# An antibody Fv against ribosomal protein bS6

The target is bS6, a small ribosomal subunit protein, from an unclassified Candidatus Omnitrophota bacterium. The site spans a face of its beta sheet and an adjoining loop.

Target: MEKTITARKYELVVIVDAKLLNEEKEAVCKEAADIVTKGGGKVINSQVWFDKHKFTFRIKKCTEGTYHLINFEGDASTVEKIHSNLRLNEKILRFAIMKAA

Starting Fv: VH: EVQLVQSGAEVKKPGESLKISCKGSGYDEDDDHVGWVRQMPGKGLEWMGIIDLEDNDTRYSPSFQGQVTISADKSISTAYLQWSSLKASDTAMYYCARIDELFPIIQFWGQGTLVTVSS VL: DIVMTQSPDSLAVSLGERATINCKSSQSRKNNPNPAKLLAWYQQKPGQPPKLLIYWTSRLASGVPDRFSGSGSGTDFTLTISSLQAEDVAVYYCQQRQQSPPTFGQGTKVEIK

Folding the sequences together gives this model.
């Protein structure tokens, strides 16, 4: 019996302070990717989606953010676990996990 | 499940005051912004303004600045839209929407509150 | 404010045919490094609140059929319905969220020819 668990494609957007050093931004992106993997997801790729976006309101005292996009595969239980662990990272201003179309 | 429930339809006369409400439930409050959108009869959507429920920081579209008051009560997850003196031209449908400023996603809209202002 | 201008104001398309709606933004402020990538499309049927279709110019919202697609760059954006269905009769709005206030286009009514 090899029960196929339907892997679904997801997009993780992670937003960090645009004023962090590039090395720090890369480290947070790597931490996010590691959280995906540890939660049972398979990272497909990651990239900076856009380098700088000015917020309408300050978010955690930041006025601009760098947006990272991480594409991954997993199931619904992995998404919940990944979500919980991402919330613990204080350098992430906001994140969202969305099912890819 | 995320829901935004607005107060019921209103029929008013010019010069009267009005406060309509938008109560949210079922969502994570990491970034809890509520926007207000006007739609006049047979017309398009007009952005009115937005409020951060955490600290009541409020931003208005210039054409609505000074025309309405947007406020909120975080303790009951409710945003408000208020007029001190209604005009016939305020006749419209008013929607609230949960706004995600970081991911520009408006997935959740209230059902709308019809406000009719006539003599 | 950024003015969003849609064309056409109304559009009649036969079932199964392609419908194309254009949206043009006024010029962005020069010190904003993000082009109008923060462009969304909404569908509104009579008596209903708007529904998100497309965000970030080209990404489909959850539950939206893949006959809908978005594209564009700079100031020119397009919503395409590749094969119009009866349930697609609605008014469609673009919205920019690049710069506050987030403004809507005037709407495009799509009807069956």
């Amino acid at each position: 019996m090899e029960k196929t668990i339907t892997a679904r494609k997801y997009e993780l957007v992670v937003i960090v302070d645009a004023k962090l050093l590039n090395e720090e931004k890369e480290a947070v992106c790597k931490e996010a990717a590691d959280i995906v993997t540890k939660g049972g997801g398979k990272v497909i790729n990651s990239q900076v989606w856009f380098d700088k976006h000015k917020f309408t309101f300050r978010i955690k005292k930041c006025t601009e953010g760098t947006y990272h996009l991480i594409n991954f595969e997993g199931d619904a239980s992995t998404v919940e676990k990944i979500h919980s662990n991402l919330r613990l990272n204080e350098k992430i201003l906001r994140f969202a996990i969305m099912k890819a179309a | 499940e995320v829901q935004l429930v607005q107060s019921g339809a209103e029929v008013k006369k010019p010069g009267e005051s009005l406060k309509i409400s938008c109560k949210g439930s079922g969502y994570d409050e990491d970034d809890d912004h509520v926007g207000w959108v006007r739609q006049m009869p047979g017309k398009g959507l007009e952005w009115m303004g937005i409020i951060d429920l955490e600290d009541n920081d409020t931003r208005y579209s210039p054409s609505f600045q000074g025309q309405v008051t947007i406020s909120a009560d975080k303790s009951i997850s409710t945003a408000y839209l208020q007029w001190s003196s209604l005009k016939a031209s305020d006749t419209a449908m008013y929607y609230c929407a949960r706004i995600d400023e970081l991911f520009p996603i408006i997935q959740f809209w209230g059902q709308g509150t019809l406000v009719t202002v006539s003599s | 404010d950024i003015v969003m201008t849609q064309s056409p104001d109304s559009l009649a398309v036969s079932l199964g045919e392609r419908a194309t709606i254009n949206c043009k933004s006024s010029q962005s402020r020069k010190n904003n490094p993000n082009p109008a990538k923060l462009l969304a499309w909404y569908q509104q049927k009579p008596g209903q609140p708007p529904k998100l279709l497309i965000y970030w110019t080209s990404r489909l919202a959850s539950g939206v059929p893949d006959r809908f697609s978005g594209s564009g760059s700079g100031t020119d954006f397009t919503l395409t319905i590749s094969s119009l269905q009866a349930e697609d009769v609605a008014v469609y709005y673009c919205q920019q969220r690049q710069q506050s206030p987030p403004t809507f286009g005037q709407g495009t009514k799509v009807e069956i020819k």

Numbering runs sequentially along each chain. Every structure here, and every gain, loss or neutral effect, is a computational estimate rather than a measurement.

Initially, heavy-chain CDR-H3 reaches the target's sheet around Val13, Ile15 and Arg94, CDR-H2 lies against target Phe57, and the light chain covers target Trp49 and Phe50. This design is the first baseline.

## The heavy-chain loops and CDR-L1

The first design combines heavy-chain E101Q+I105V with light-chain N34Y. Glu101 packs against and hydrogen-bonds to target Thr56, while Ile105 and Asn34 have no stable contacts. The combination is predicted to diminish binding, and yields no reliable pose. Glutamine may be a poorer partner for the threonine hydroxyl, but the changes cannot be separated.

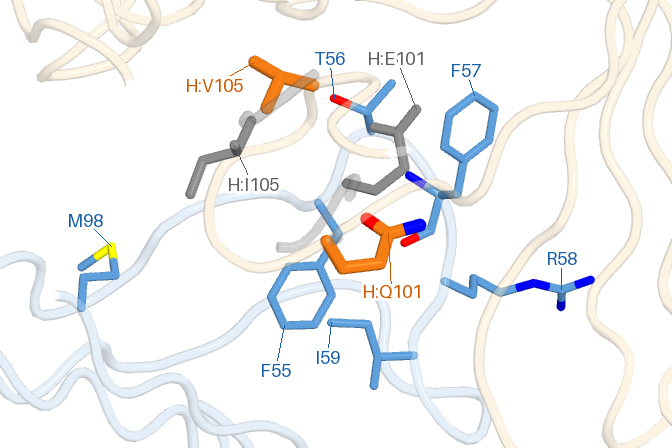
Heavy-chain E101Q+I105V near target Phe55 to Ile59 and Met98, with old side chains gray, new ones orange and target residues blue. Dashes in these pictures mark polar contacts in a single prediction; a bond that most other predictions lack is treated as absent in the text.

Heavy-chain D31G+I50R replaces a salt bridge partner of target Arg94 and a side chain resting on target Phe57. Predicted binding diminishes, again without a dependable pose. Either losing the acid or putting charge into a hydrophobic contact could be responsible.

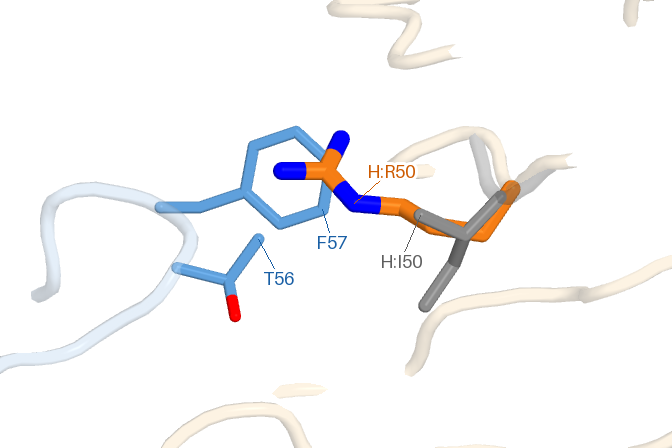
Heavy-chain I50R, overlaid on the earlier pose, beside target Thr56 and Phe57.

Light-chain N34G alters a residue with no persistent hold on the target. Binding is predicted to stay about the same. Glycine makes no contact either, so this side chain seems dispensable at this stage.

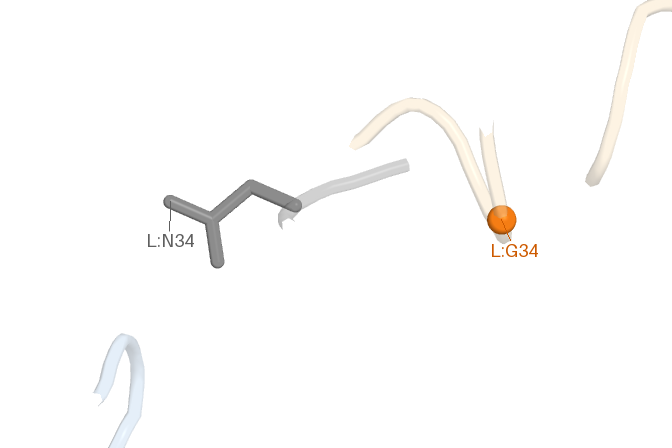
Light-chain N34G, with the old binder overlaid on the new pose and no target residue near enough to show.

Heavy-chain D32V likewise changes a residue lacking stable contacts. It is predicted to boost binding and becomes the baseline. Valine also stays clear of the target, so the contacts offer no explanation; an effect on the shape of CDR-H1 is possible.

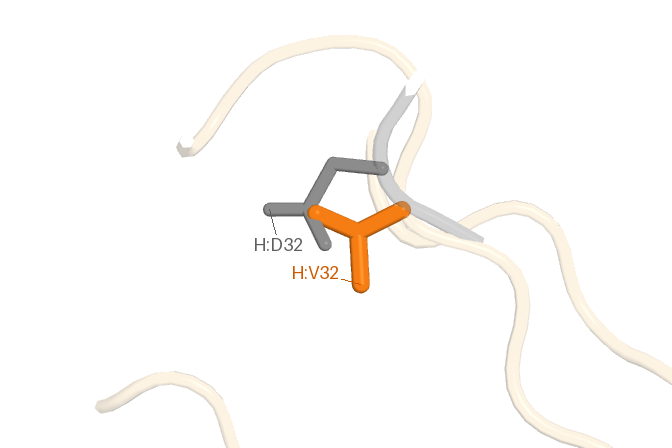
Heavy-chain D32V, with no target residue in drawing range.

## CDR-L2 and the CDR3 loops

Light-chain Q99G removes a CDR-L3 side chain that does not consistently meet the target. This is predicted to diminish binding. Glycine adds no contact, and light-chain Lys37 leaves target Trp49, although heavy-chain Asp31 and Glu101 gain contacts with target Arg94 and Thr56. The cause is unclear.

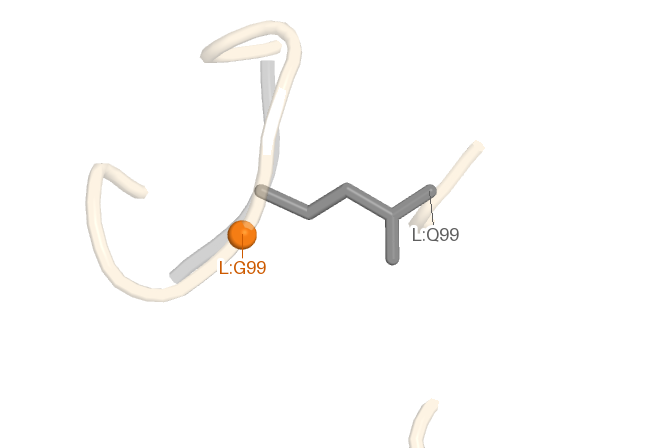
Light-chain Q99G, with no target residue close by.

Light-chain R59T replaces the arginine that forms a salt bridge with target Glu11. Binding is predicted to diminish sharply, and no trustworthy pose emerges. Short, neutral threonine cannot make that ion pair, which probably helps anchor the light chain.

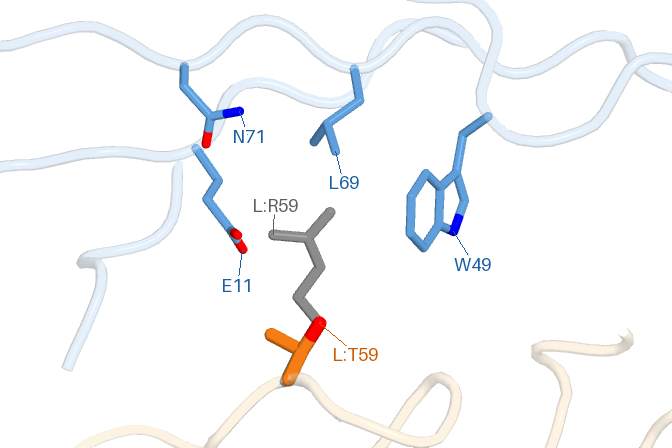
Light-chain R59T, overlaid on the earlier pose, with target Glu11, Trp49, Leu69 and Asn71.

In light-chain R97K+Q99G, the original arginine only grazes target His53 and the glutamine has no regular partner. The pair is predicted to diminish binding. Lysine merely grazes His53 too, and the result resembles Q99G alone.

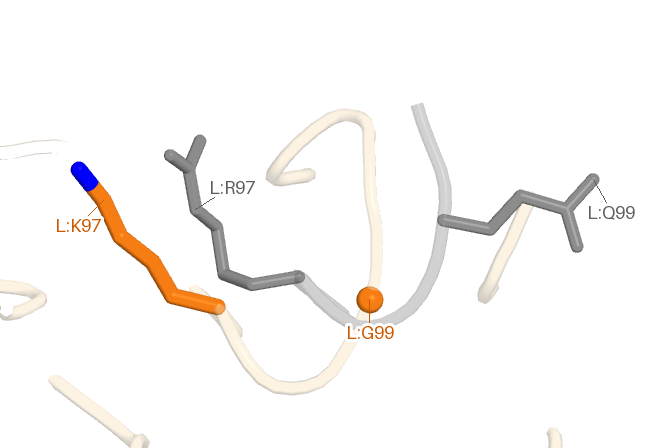
Light-chain R97K+Q99G, with no target residue near enough to draw.

Heavy-chain I99L+I105A changes CDR-H3 isoleucines that lack stable target contacts. The prediction is diminished binding. The pose moves: Leu99 meets target Phe57 and heavy-chain Glu101 engages target Phe55 and Thr56, but heavy-chain Asp52, Asp57 and Arg59 come off Phe57. The isoleucines may support the loop from within.

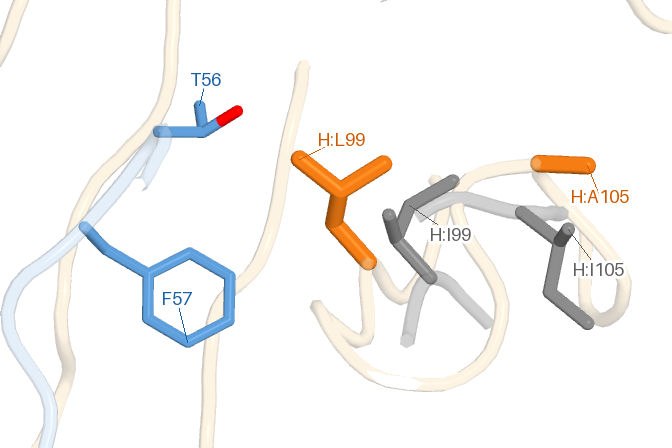
Heavy-chain I99L+I105A with target Thr56 and Phe57.

Light-chain Y55N+R59K+S100G alters the tyrosine against target Met98, the arginine paired with target Glu11, and the serine hydrogen-bonded to target Thr56. Together they are predicted to diminish binding greatly, leaving the pose unresolved. Lysine keeps the charge, but the accompanying changes prevent us from judging whether it can replace arginine.

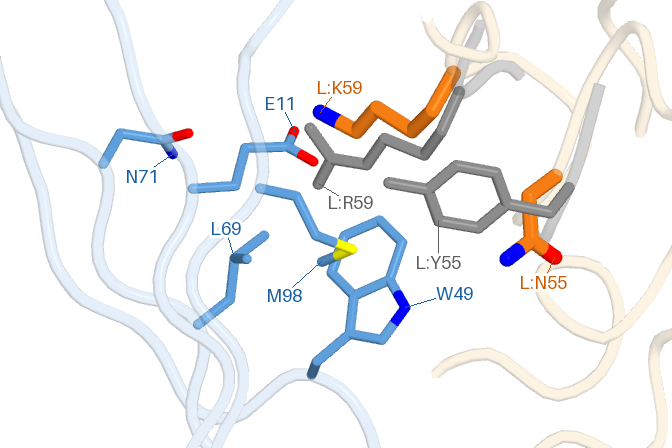
Light-chain R59K+Y55N, overlaid on the earlier pose, with target Glu11, Trp49, Leu69, Asn71 and Met98.

## Around target Phe50, His53 and the sheet

Light-chain L38M changes a leucine lying against target Phe50 and His53. Predicted binding is essentially unchanged. Methionine keeps those contacts and reaches target Tyr67, while heavy-chain Phe103 gains target Val13. Extra contact evidently need not bring a benefit.

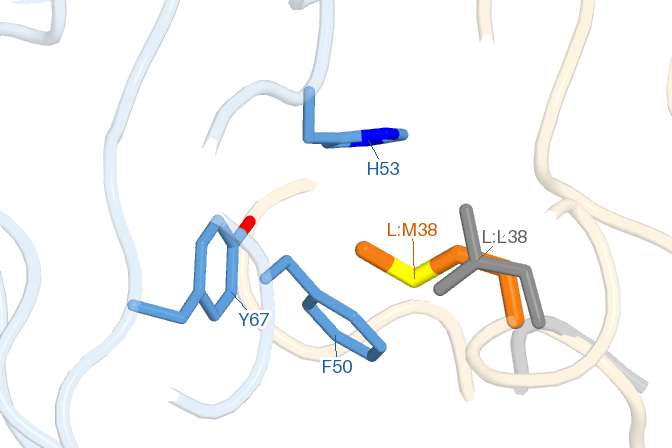
Light-chain L38M with target Phe50, His53 and Tyr67.

The next design joins heavy-chain H33G+P104L to light-chain R97K. His33 rests on target Phe57, while Pro104 and Arg97 just brush target His53. This is predicted to boost binding greatly, and it becomes the baseline.

The pose shifts. Leu104 packs against target Phe50 and His53, Lys97 hydrogen-bonds to target Thr56, and Gly33 hardly touches Phe57, which also loses heavy-chain Asp52, Asp57 and Arg59. Heavy-chain Glu29 gains a salt bridge to target Arg94, and heavy-chain Asp31 bonds to the backbone of target Lys60. Leucine suits the aromatic patch and removing histidine may allow the repositioning, but no single change can be credited.

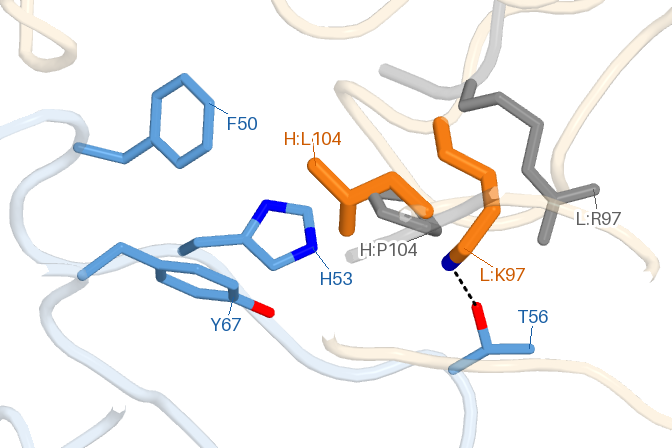
Heavy-chain P104L and light-chain R97K with target Phe50, His53, Thr56 and Tyr67.

Heavy-chain L102I comes paired with light-chain Q99G. Leu102 now sits on target Val13, Ile15, Arg94, Phe95 and Ala96; Gln99 still has no steady partner. The pair is predicted to boost binding and is carried forward.

Isoleucine covers the same patch, and Gly99 skims target His53, Lys54 and Thr56. Light-chain Lys97 and Ser100 gain target Lys54, and light-chain Arg59 reaches target Ala101, while heavy-chain Glu101 loses contacts with target Thr56 and Phe57. Since Q99G was unfavorable earlier, either the new pose suits glycine or isoleucine outweighs its cost.

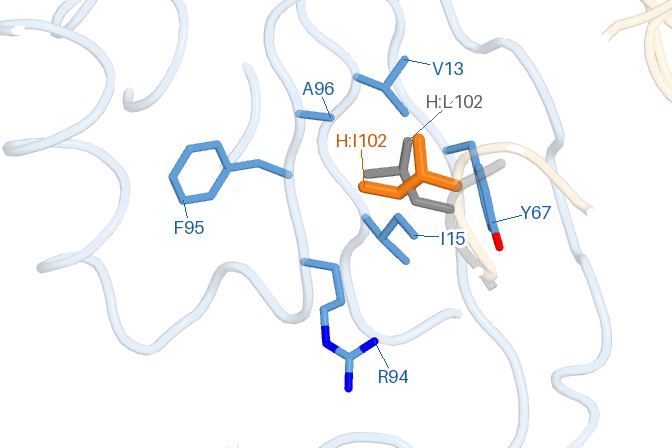
Heavy-chain L102I with target Val13, Ile15, Tyr67, Arg94, Phe95 and Ala96.

Heavy-chain D57E+F103N is combined with light-chain N32S. Asp57 lightly touches target Arg58, Phe103 lies on target Met98, and Asn32 on target Phe50. Binding is predicted to diminish markedly. Glu57 forms a salt bridge with Arg58, but Asn103 and Ser32 keep only glancing contact, and heavy-chain Ile102 leaves target Ile15. The lost packing plausibly outweighs the new ion pair.

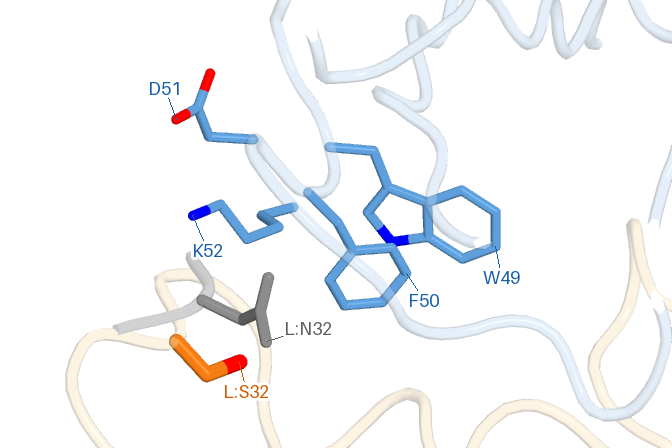
Light-chain N32S with target Trp49, Phe50, Asp51 and Lys52.

Light-chain L38Q changes the leucine that now packs only on target Phe50. It is predicted to boost binding, giving a new baseline. Glutamine keeps that contact, and heavy-chain Arg59 gains a hydrogen bond to the backbone of target Phe55. A polar tip may suit this spot in the shifted pose, though the contacts do not establish why.

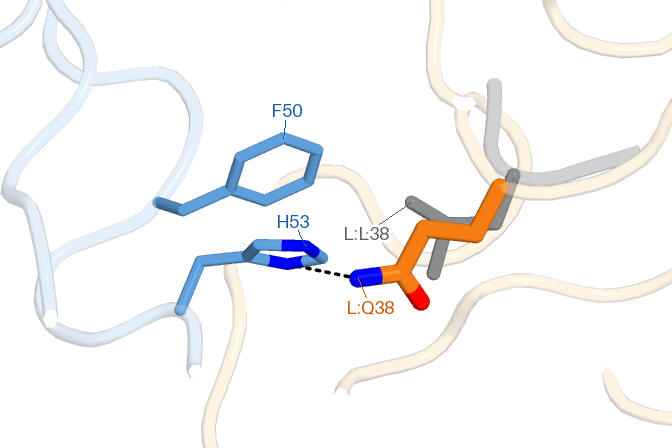
Light-chain L38Q with target Phe50 and His53.

## The CDR-H1 and CDR-L1 flanks

Heavy-chain D31I replaces an aspartate that packs on target Ile59, bonds to the backbone of target Lys60, and uses its own backbone to bond to target Arg94. The change is predicted to diminish binding. Isoleucine only brushes target Phe57 and Arg94, and heavy-chain Glu29 loses its salt bridge. Aspartate probably positions the loop through its hydrogen bonds.

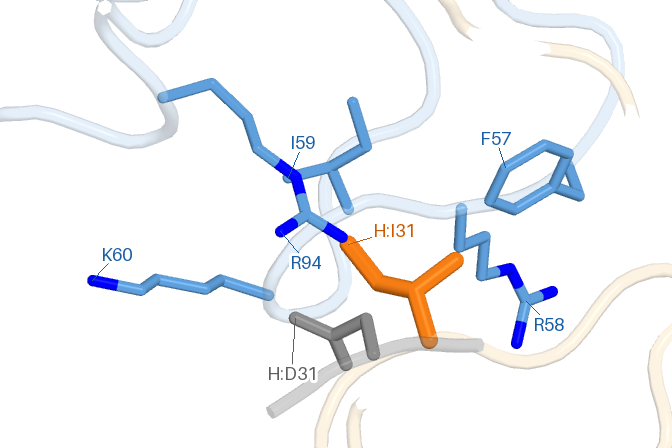
Heavy-chain D31I with target Phe57, Arg58, Ile59, Lys60 and Arg94.

Heavy-chain D31Y with light-chain P102Q replaces the same aspartate and a proline at the fringe of target Thr56. A large drop in binding is predicted. Tyrosine packs on target Phe57 and Arg94 and hydrogen-bonds to the latter, but the Lys60 bond is gone, and Gln102 makes no stable contact. This fits a preference for aspartate, although losing the proline may contribute.

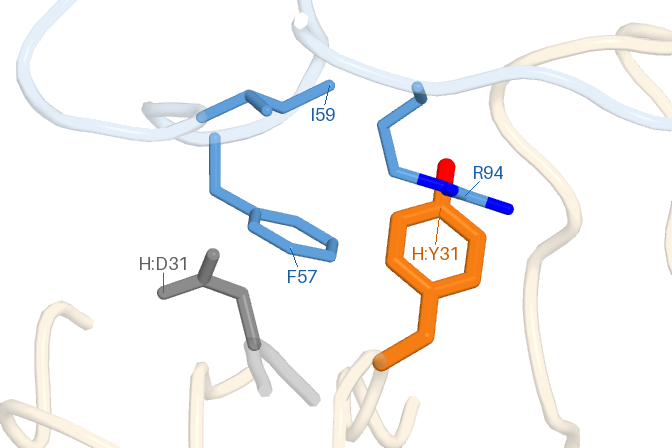
Heavy-chain D31Y, with the old binder overlaid on the new pose, beside target Phe57, Ile59 and Arg94.

Light-chain Q38T+A61L changes the glutamine on target Phe50 and an alanine with no lasting contact. This design is predicted to diminish binding. Threonine still meets Phe50 and Leu61 finds no partner, while heavy-chain Ile102 loses target Ile15. The shorter side chain at 38 may alter the seating, but either change could be responsible.

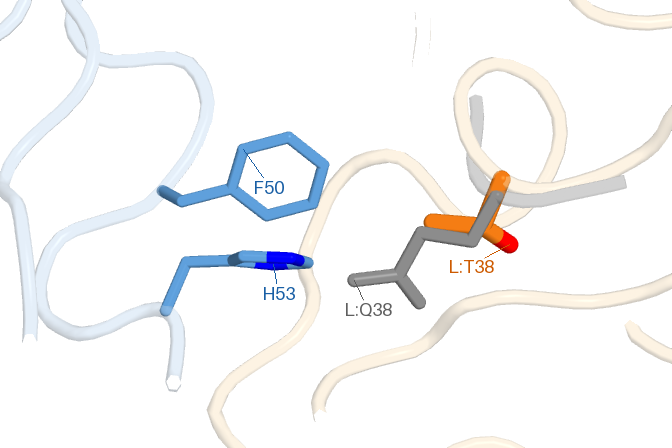
Light-chain Q38T with target Phe50 and His53.

## What the target wants

The best design carries heavy-chain D32V+H33G+L102I+P104L and light-chain L38Q+R97K+Q99G. It is predicted to bind far better than the start, with a confidently modelled interface.

Final Fv: VH: EVQLVQSGAEVKKPGESLKISCKGSGYDEDDVGVGWVRQMPGKGLEWMGIIDLEDNDTRYSPSFQGQVTISADKSISTAYLQWSSLKASDTAMYYCARIDEIFLIIQFWGQGTLVTVSS VL: DIVMTQSPDSLAVSLGERATINCKSSQSRKNNPNPAKQLAWYQQKPGQPPKLLIYWTSRLASGVPDRFSGSGSGTDFTLTISSLQAEDVAVYYCQQKQGSPPTFGQGTKVEIK

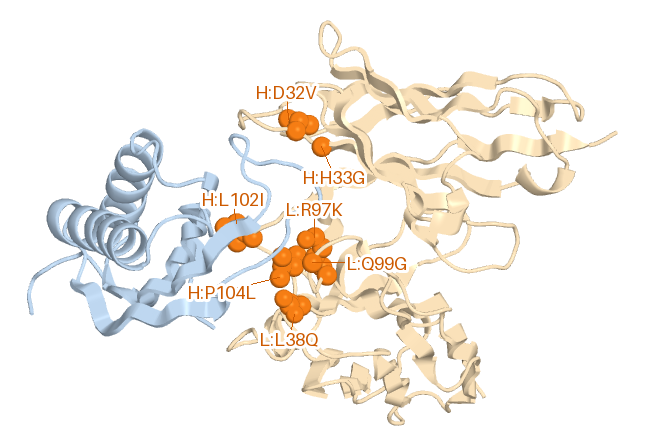
The final complex, with the target pale blue, the binder pale orange and changed side chains as orange spheres.

The predictions favor a hydrophobic CDR-H3 center: heavy-chain Ile102 on target Val13 and Ile15, Phe103 on target Ala96 and Met98, and Leu104 on target Phe50 and His53. Light-chain Trp56 extends this surface over target Trp49, and light-chain Gln38 is favored against target Phe50.

Around that center, they favor specific polar partners: light-chain Arg59 for target Glu11, heavy-chain Asp31 for the backbone of target Lys60, heavy-chain Glu29 for target Arg94, and heavy-chain Glu101 and light-chain Lys97 for target Thr56. Of these, only Arg59 and Asp31 are probed by single changes.

The predictions argue against removing the light-chain arginine at 59, putting hydrophobic or aromatic side chains at heavy-chain 31, or trading central packing for a peripheral salt bridge. Glycine at light-chain 99 is supported only alongside the other changes carried forward.